The target was a (2Fe-2S)-binding protein from unclassified Synechococcales, possibly just one domain of it.

Target sequence: MPTIKFVNEDKQVVAADGANLRFKALENGVDIYKLMGKLTNCGGYGQCATCLVEVTEGLENLSPKTAFEERKLKRKPENYRLACQALVNGPVSIKTKPGG

Starting nanobody, numbered sequentially along the chain: QVQLQESGGGLVQAGGSLRLSCAAAGRTSSIAEDGWFRQAPGKEREFVGTMIVFTGNTYYADSVKGRFIISRDNAKNTVYLQMNSLKPEDTAVYYCAADVYDYYSGGSYIYWGQGTQVTVSS

Every structure and outcome here reflects a computer prediction, not an experiment.

Round 1 tried A98G in the binder's CDR3, where alanine only grazed target L35. With this mutation, the predicted interaction stayed about the same, and the starting design remained the running best. Glycine made no lasting contact, and binder R45 came off target T40, so neither contact seemed to matter much.

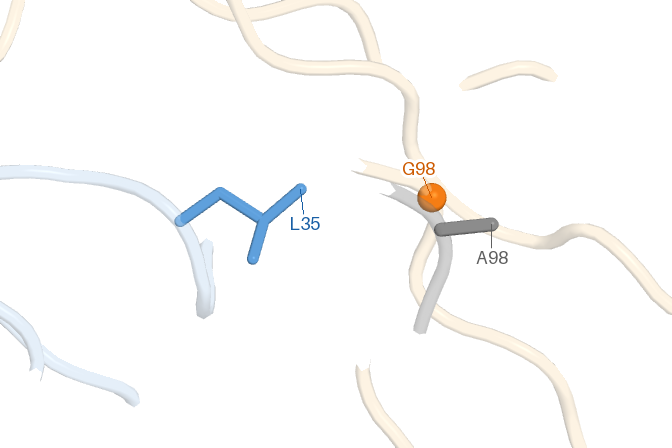
A98G beside target L35, with the old side chain in gray, the new one in orange and target residues in blue. Each close-up shows one of several predicted models, with close polar atoms joined by dashes; the description keeps to bonds found in a majority of the models.

Round 2 tested E33V in CDR1. The glutamate formed a salt bridge with target R22, lay against Y33, K34 and L35, and hydrogen-bonded to the backbone of K34 and L35. Binding was predicted to be far poorer. The variant could not be placed reliably, probably because valine could supply neither the charge nor those hydrogen bonds.

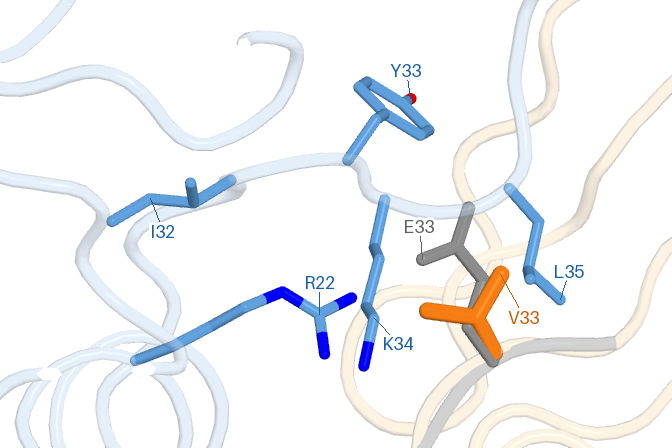
E33V overlaid on the earlier pose, near target R22, Y33, K34 and L35.

Round 3 brought A97I, at a CDR3 alanine that just brushed target L35. Predicted affinity came out far behind the running best. No dependable binding arrangement emerged, suggesting there was little room for a bulky, branched side chain.

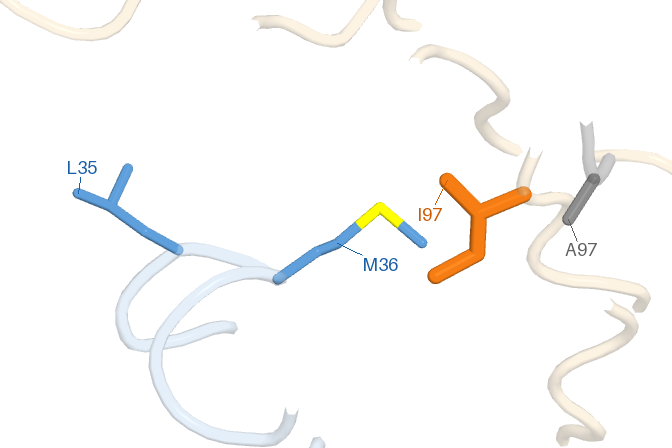
A97I near target L35 and M36.

Round 4 made A32K in CDR1, where alanine lightly touched target R22 and L26. According to the prediction, this likely diminished binding. The placement became uncertain, perhaps because lysine brought a positive charge close to an arginine and a hydrophobic patch.

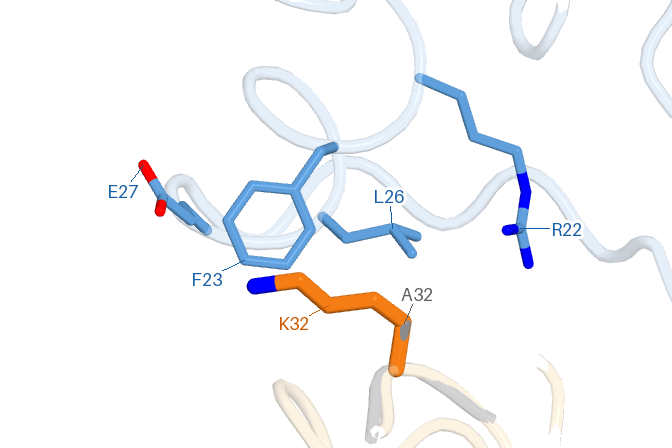
A32K superimposed on the earlier pose, with target R22, F23, L26 and E27.

Round 5 paired T50Y with N57K in CDR2. Binder T50 rested on target Y33 and L35, while N57 hydrogen-bonded to target D31. Predicted affinity was greatly reduced, and no convincing complex formed. Crowding by tyrosine or loss of the hydrogen bond could have been responsible, but the mutations were not tested separately.

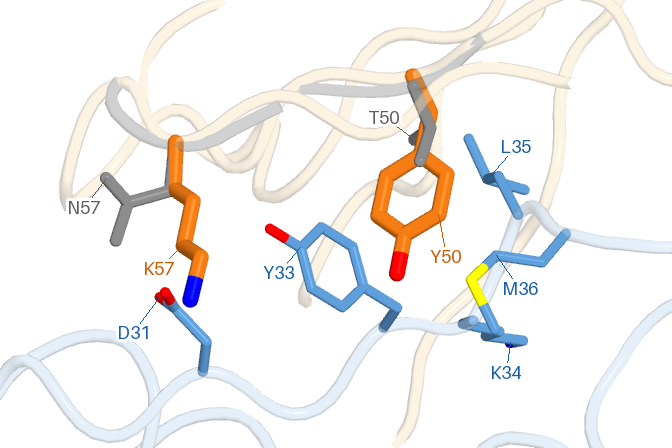
T50Y and N57K overlaid on the earlier pose, near target D31, Y33 and L35.

Round 6 tried S108R, replacing a CDR3 serine that hydrogen-bonded to target K34. The binder was expected to grip far more loosely than the running best. It found no reliable position, plausibly because the long, positive arginine was repelled by target K34 and R22.

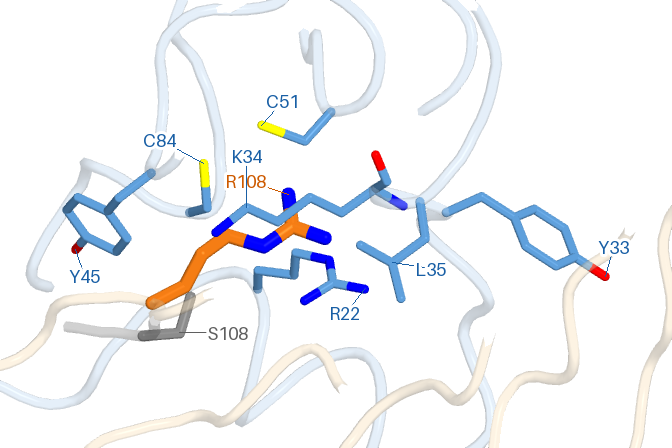
S108R mapped onto the earlier pose, near target R22, K34 and C84.

Round 7 introduced G106K in CDR3, where glycine made a backbone hydrogen bond to target N20. The predicted interaction strengthened, and this became the running best. Lysine kept that bond and added no steady contact, while binder R45 left target T40, so the contacts did not explain the gain.

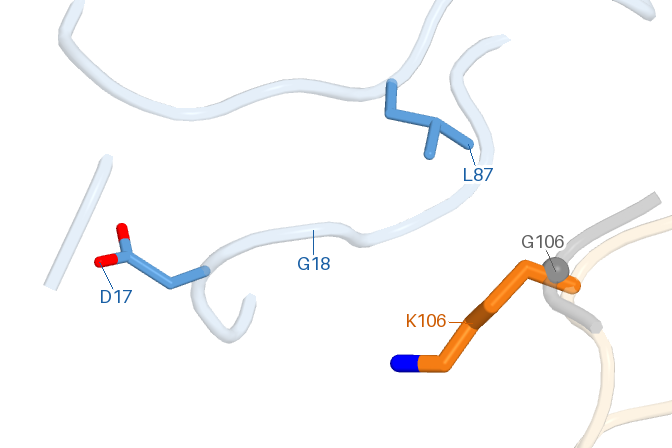
G106K near target D17, G18 and L87.

Round 8 combined I52L and S108E. Binder I52, in CDR2, sat against target L26, D31 and Y33, and S108 hydrogen-bonded to target K34. Binding was predicted to be better, and both mutations were carried forward. Leucine kept the old contacts and also reached target I32, while glutamate formed salt bridges with R22 and K34 and touched C84. Either better shape or better charge pairing could have helped; this round could not separate them.

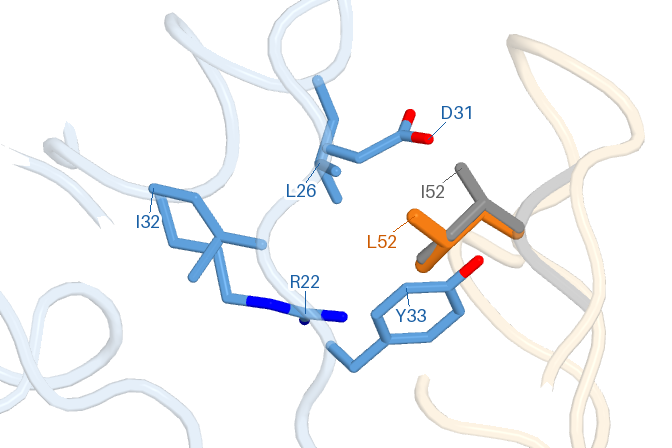
I52L among target R22, L26, D31, I32 and Y33.

Round 9 tested D99E in CDR3. The aspartate formed salt bridges with target R22 and K34 and lay against K34 and L35. Computed affinity fell far behind the running best. Glutamate kept the bridge to R22 but lost the one to K34. Binder K106 also lost its bond to target N20, and I110 came off K34. The charge was unchanged, so the extra length probably disturbed the loop's fit.

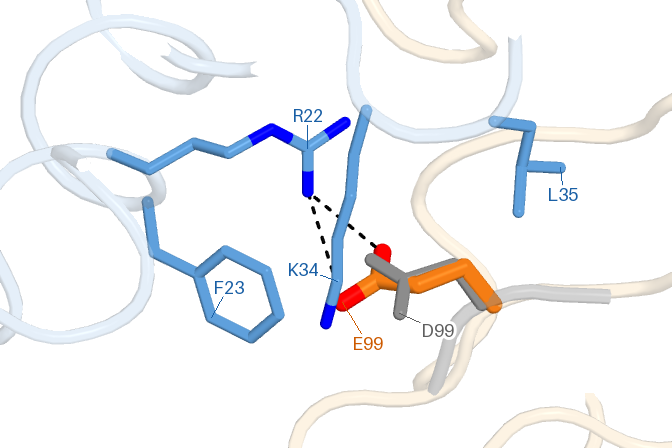
D99E with target R22, F23, K34 and L35.

Round 10 tried K106F, at the lysine whose backbone bonded to target N20. The prediction indicated that binding likely weakened. Phenylalanine preserved the bond, so the contacts offered no explanation, though a charged side chain may have suited this spot better than a hydrophobic ring.

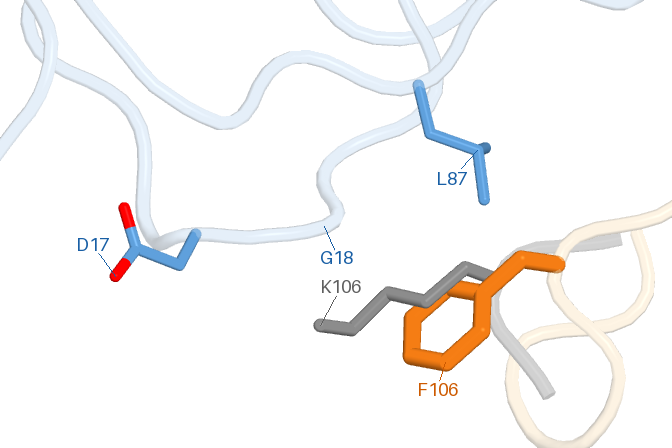
K106F near target D17, G18 and L87.

Round 11 paired G35P in CDR1 with T58V in CDR2. Binder G35 skimmed target L35, and T58 made a backbone hydrogen bond to target Y33. Predicted affinity dropped sharply, with no trustworthy placement. Proline might have distorted the backbone, but the valine's share could not be ruled out.

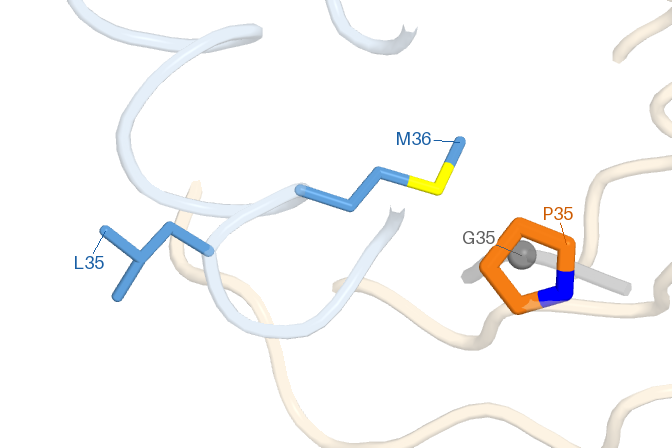
G35P beside target L35 and M36.

Round 12 made I110A in CDR3, where isoleucine leaned on target K34 and L35. The modelled grip was much looser than that of the running best. The variant did not settle into a clear position, probably because alanine was too small to cover that hydrophobic surface.

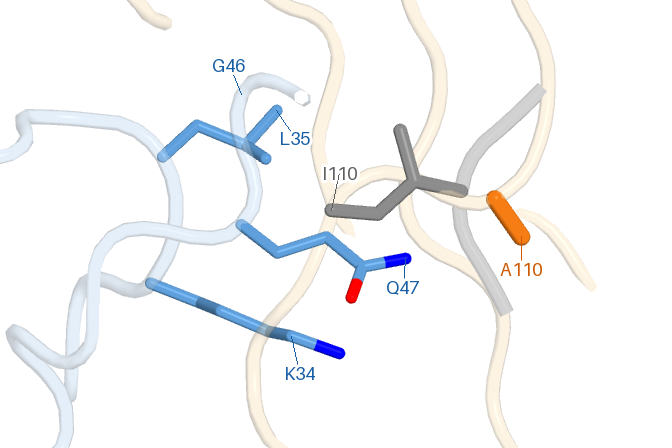
I110A overlaid on the earlier pose, near target K34 and L35.

Round 13 tested A32L, at an alanine that by then rested on target F23. The predicted interaction grew stronger, making this the running best. Leucine contacted both F23 and L26 on the target's helix. Given the earlier lysine result, the site appeared to reward added bulk if it was hydrophobic.

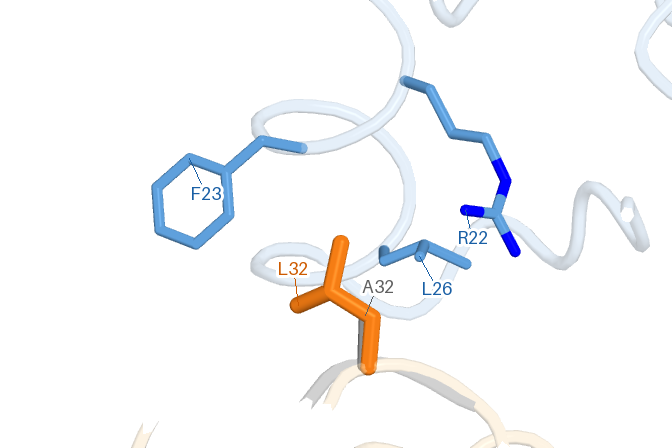
A32L beside target R22, F23 and L26.

Round 14 tried D34Y in CDR1, where aspartate hardly touched target L35. Binding was predicted to be comparable, and the mutation was not kept. Tyrosine made equally little contact, suggesting that this side chain contributed little to the interface.

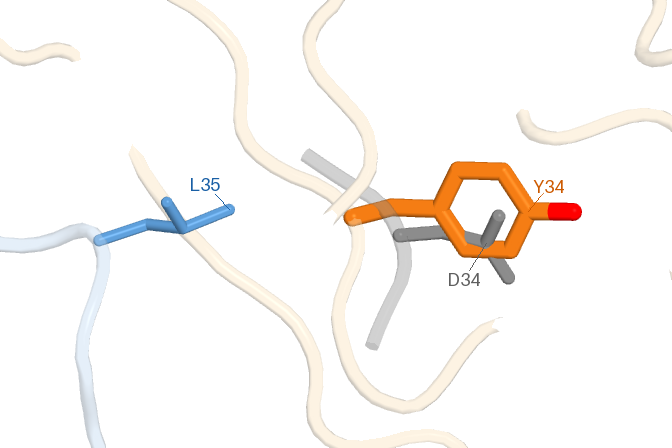
D34Y near target L35.

Round 15 made the reversion E108S. The glutamate had formed salt bridges with target R22 and K34 and touched C84. Predicted affinity came out about even, so the running best kept E108. Serine hydrogen-bonded to K34, including through a backbone bond, which apparently served about as well. This hinted that I52L had supplied much of the gain in round 8.

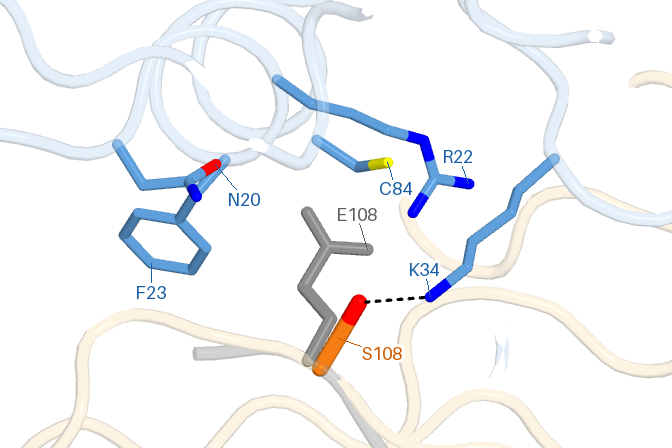
E108S with target N20, R22, K34 and C84.

Round 16 tested Y59V in CDR2, where tyrosine lay against target Y33 and M36. The prediction showed little effect on binding, and the running best stood. Valine still touched both residues, although binder L52 lost target I32 and T58 lost its bond to target Y33. A smaller hydrophobic group seemed sufficient here.

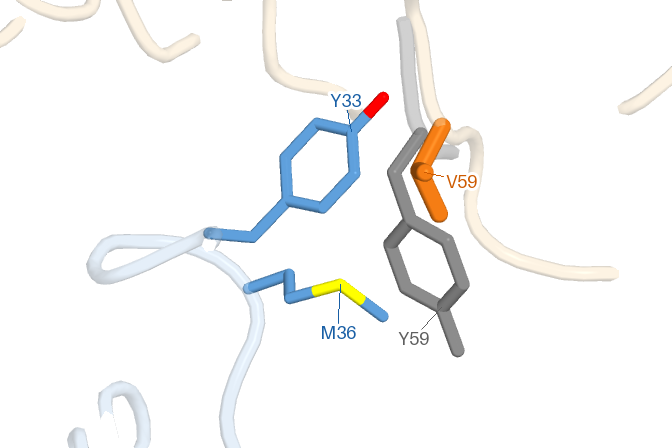
Y59V beside target Y33 and M36.

Round 17 tried K106Y, again at the lysine backbone-bonded to target N20. Predicted affinity was reduced. The bond survived, as it had with phenylalanine, so the contacts left unexplained why both aromatics trailed lysine.

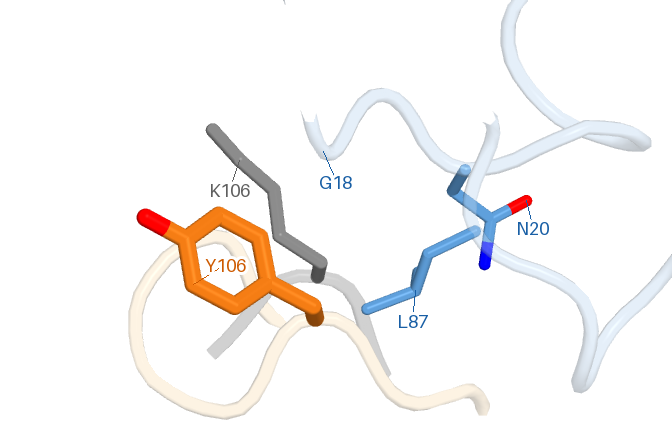
K106Y near target G18, N20 and L87.

Round 18 combined F54L in CDR2 with Y101D in CDR3. Binder F54 covered target F23, L26 and E27, and Y101 lay on target N20 and F23. The binder was expected to hold on far more loosely than the running best. Leucine retained only L26, and aspartate merely grazed F23. Binder L52 also lost target I32, K106 its bond to N20, and E108 its bridge to R22. Stripping aromatic cover from F23 was a likely cause, though neither mutation could be blamed alone.

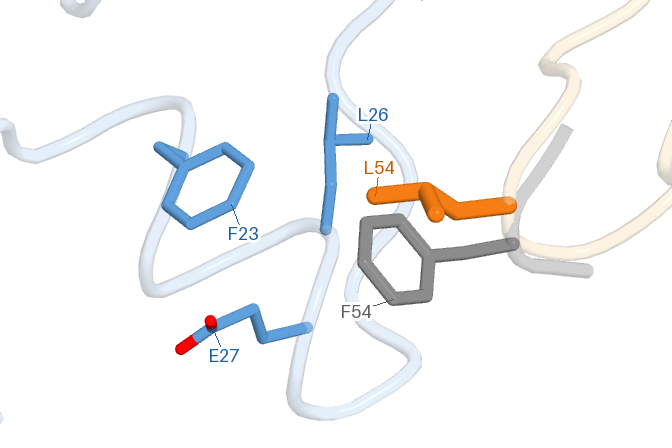
F54L beside target F23, L26 and E27.

The best design overall came from round 13 and carried A32L, I52L, G106K and S108E. It had a confidently modelled interface and was predicted to bind far better than the starting nanobody.

Its sequence: QVQLQESGGGLVQAGGSLRLSCAAAGRTSSILEDGWFRQAPGKEREFVGTMLVFTGNTYYADSVKGRFIISRDNAKNTVYLQMNSLKPEDTAVYYCAADVYDYYSKGEYIYWGQGTQVTVSS

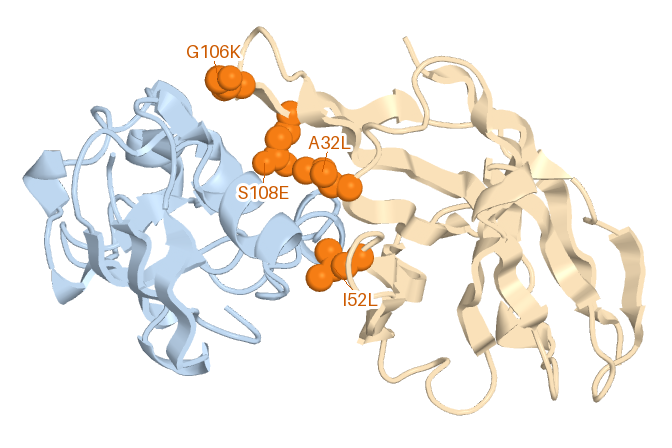
The final complex, with the target in pale blue, the binder in pale orange and side chains that differ from the start as orange spheres.

Overall, the predictions favored acidic side chains facing target R22 and K34: glutamate at binder position 33 and the shorter aspartate at 99. Position 108 accepted glutamate or serine, but not arginine. They also favored hydrophobic cover over target F23, L26, Y33 and L35, from binder L32, L52 and I110 and probably the aromatic F54 and Y101. Lysine was the best residue tried at 106, for unclear reasons, while 34, 59 and 98 tolerated the substitutions tested.

The predictions argued against positive charge at binder 32 or 108, aromatics at 106, a bulky residue at 97, and shrinking 110. T50Y with N57K and G35P with T58V were also disfavored, though only as pairs.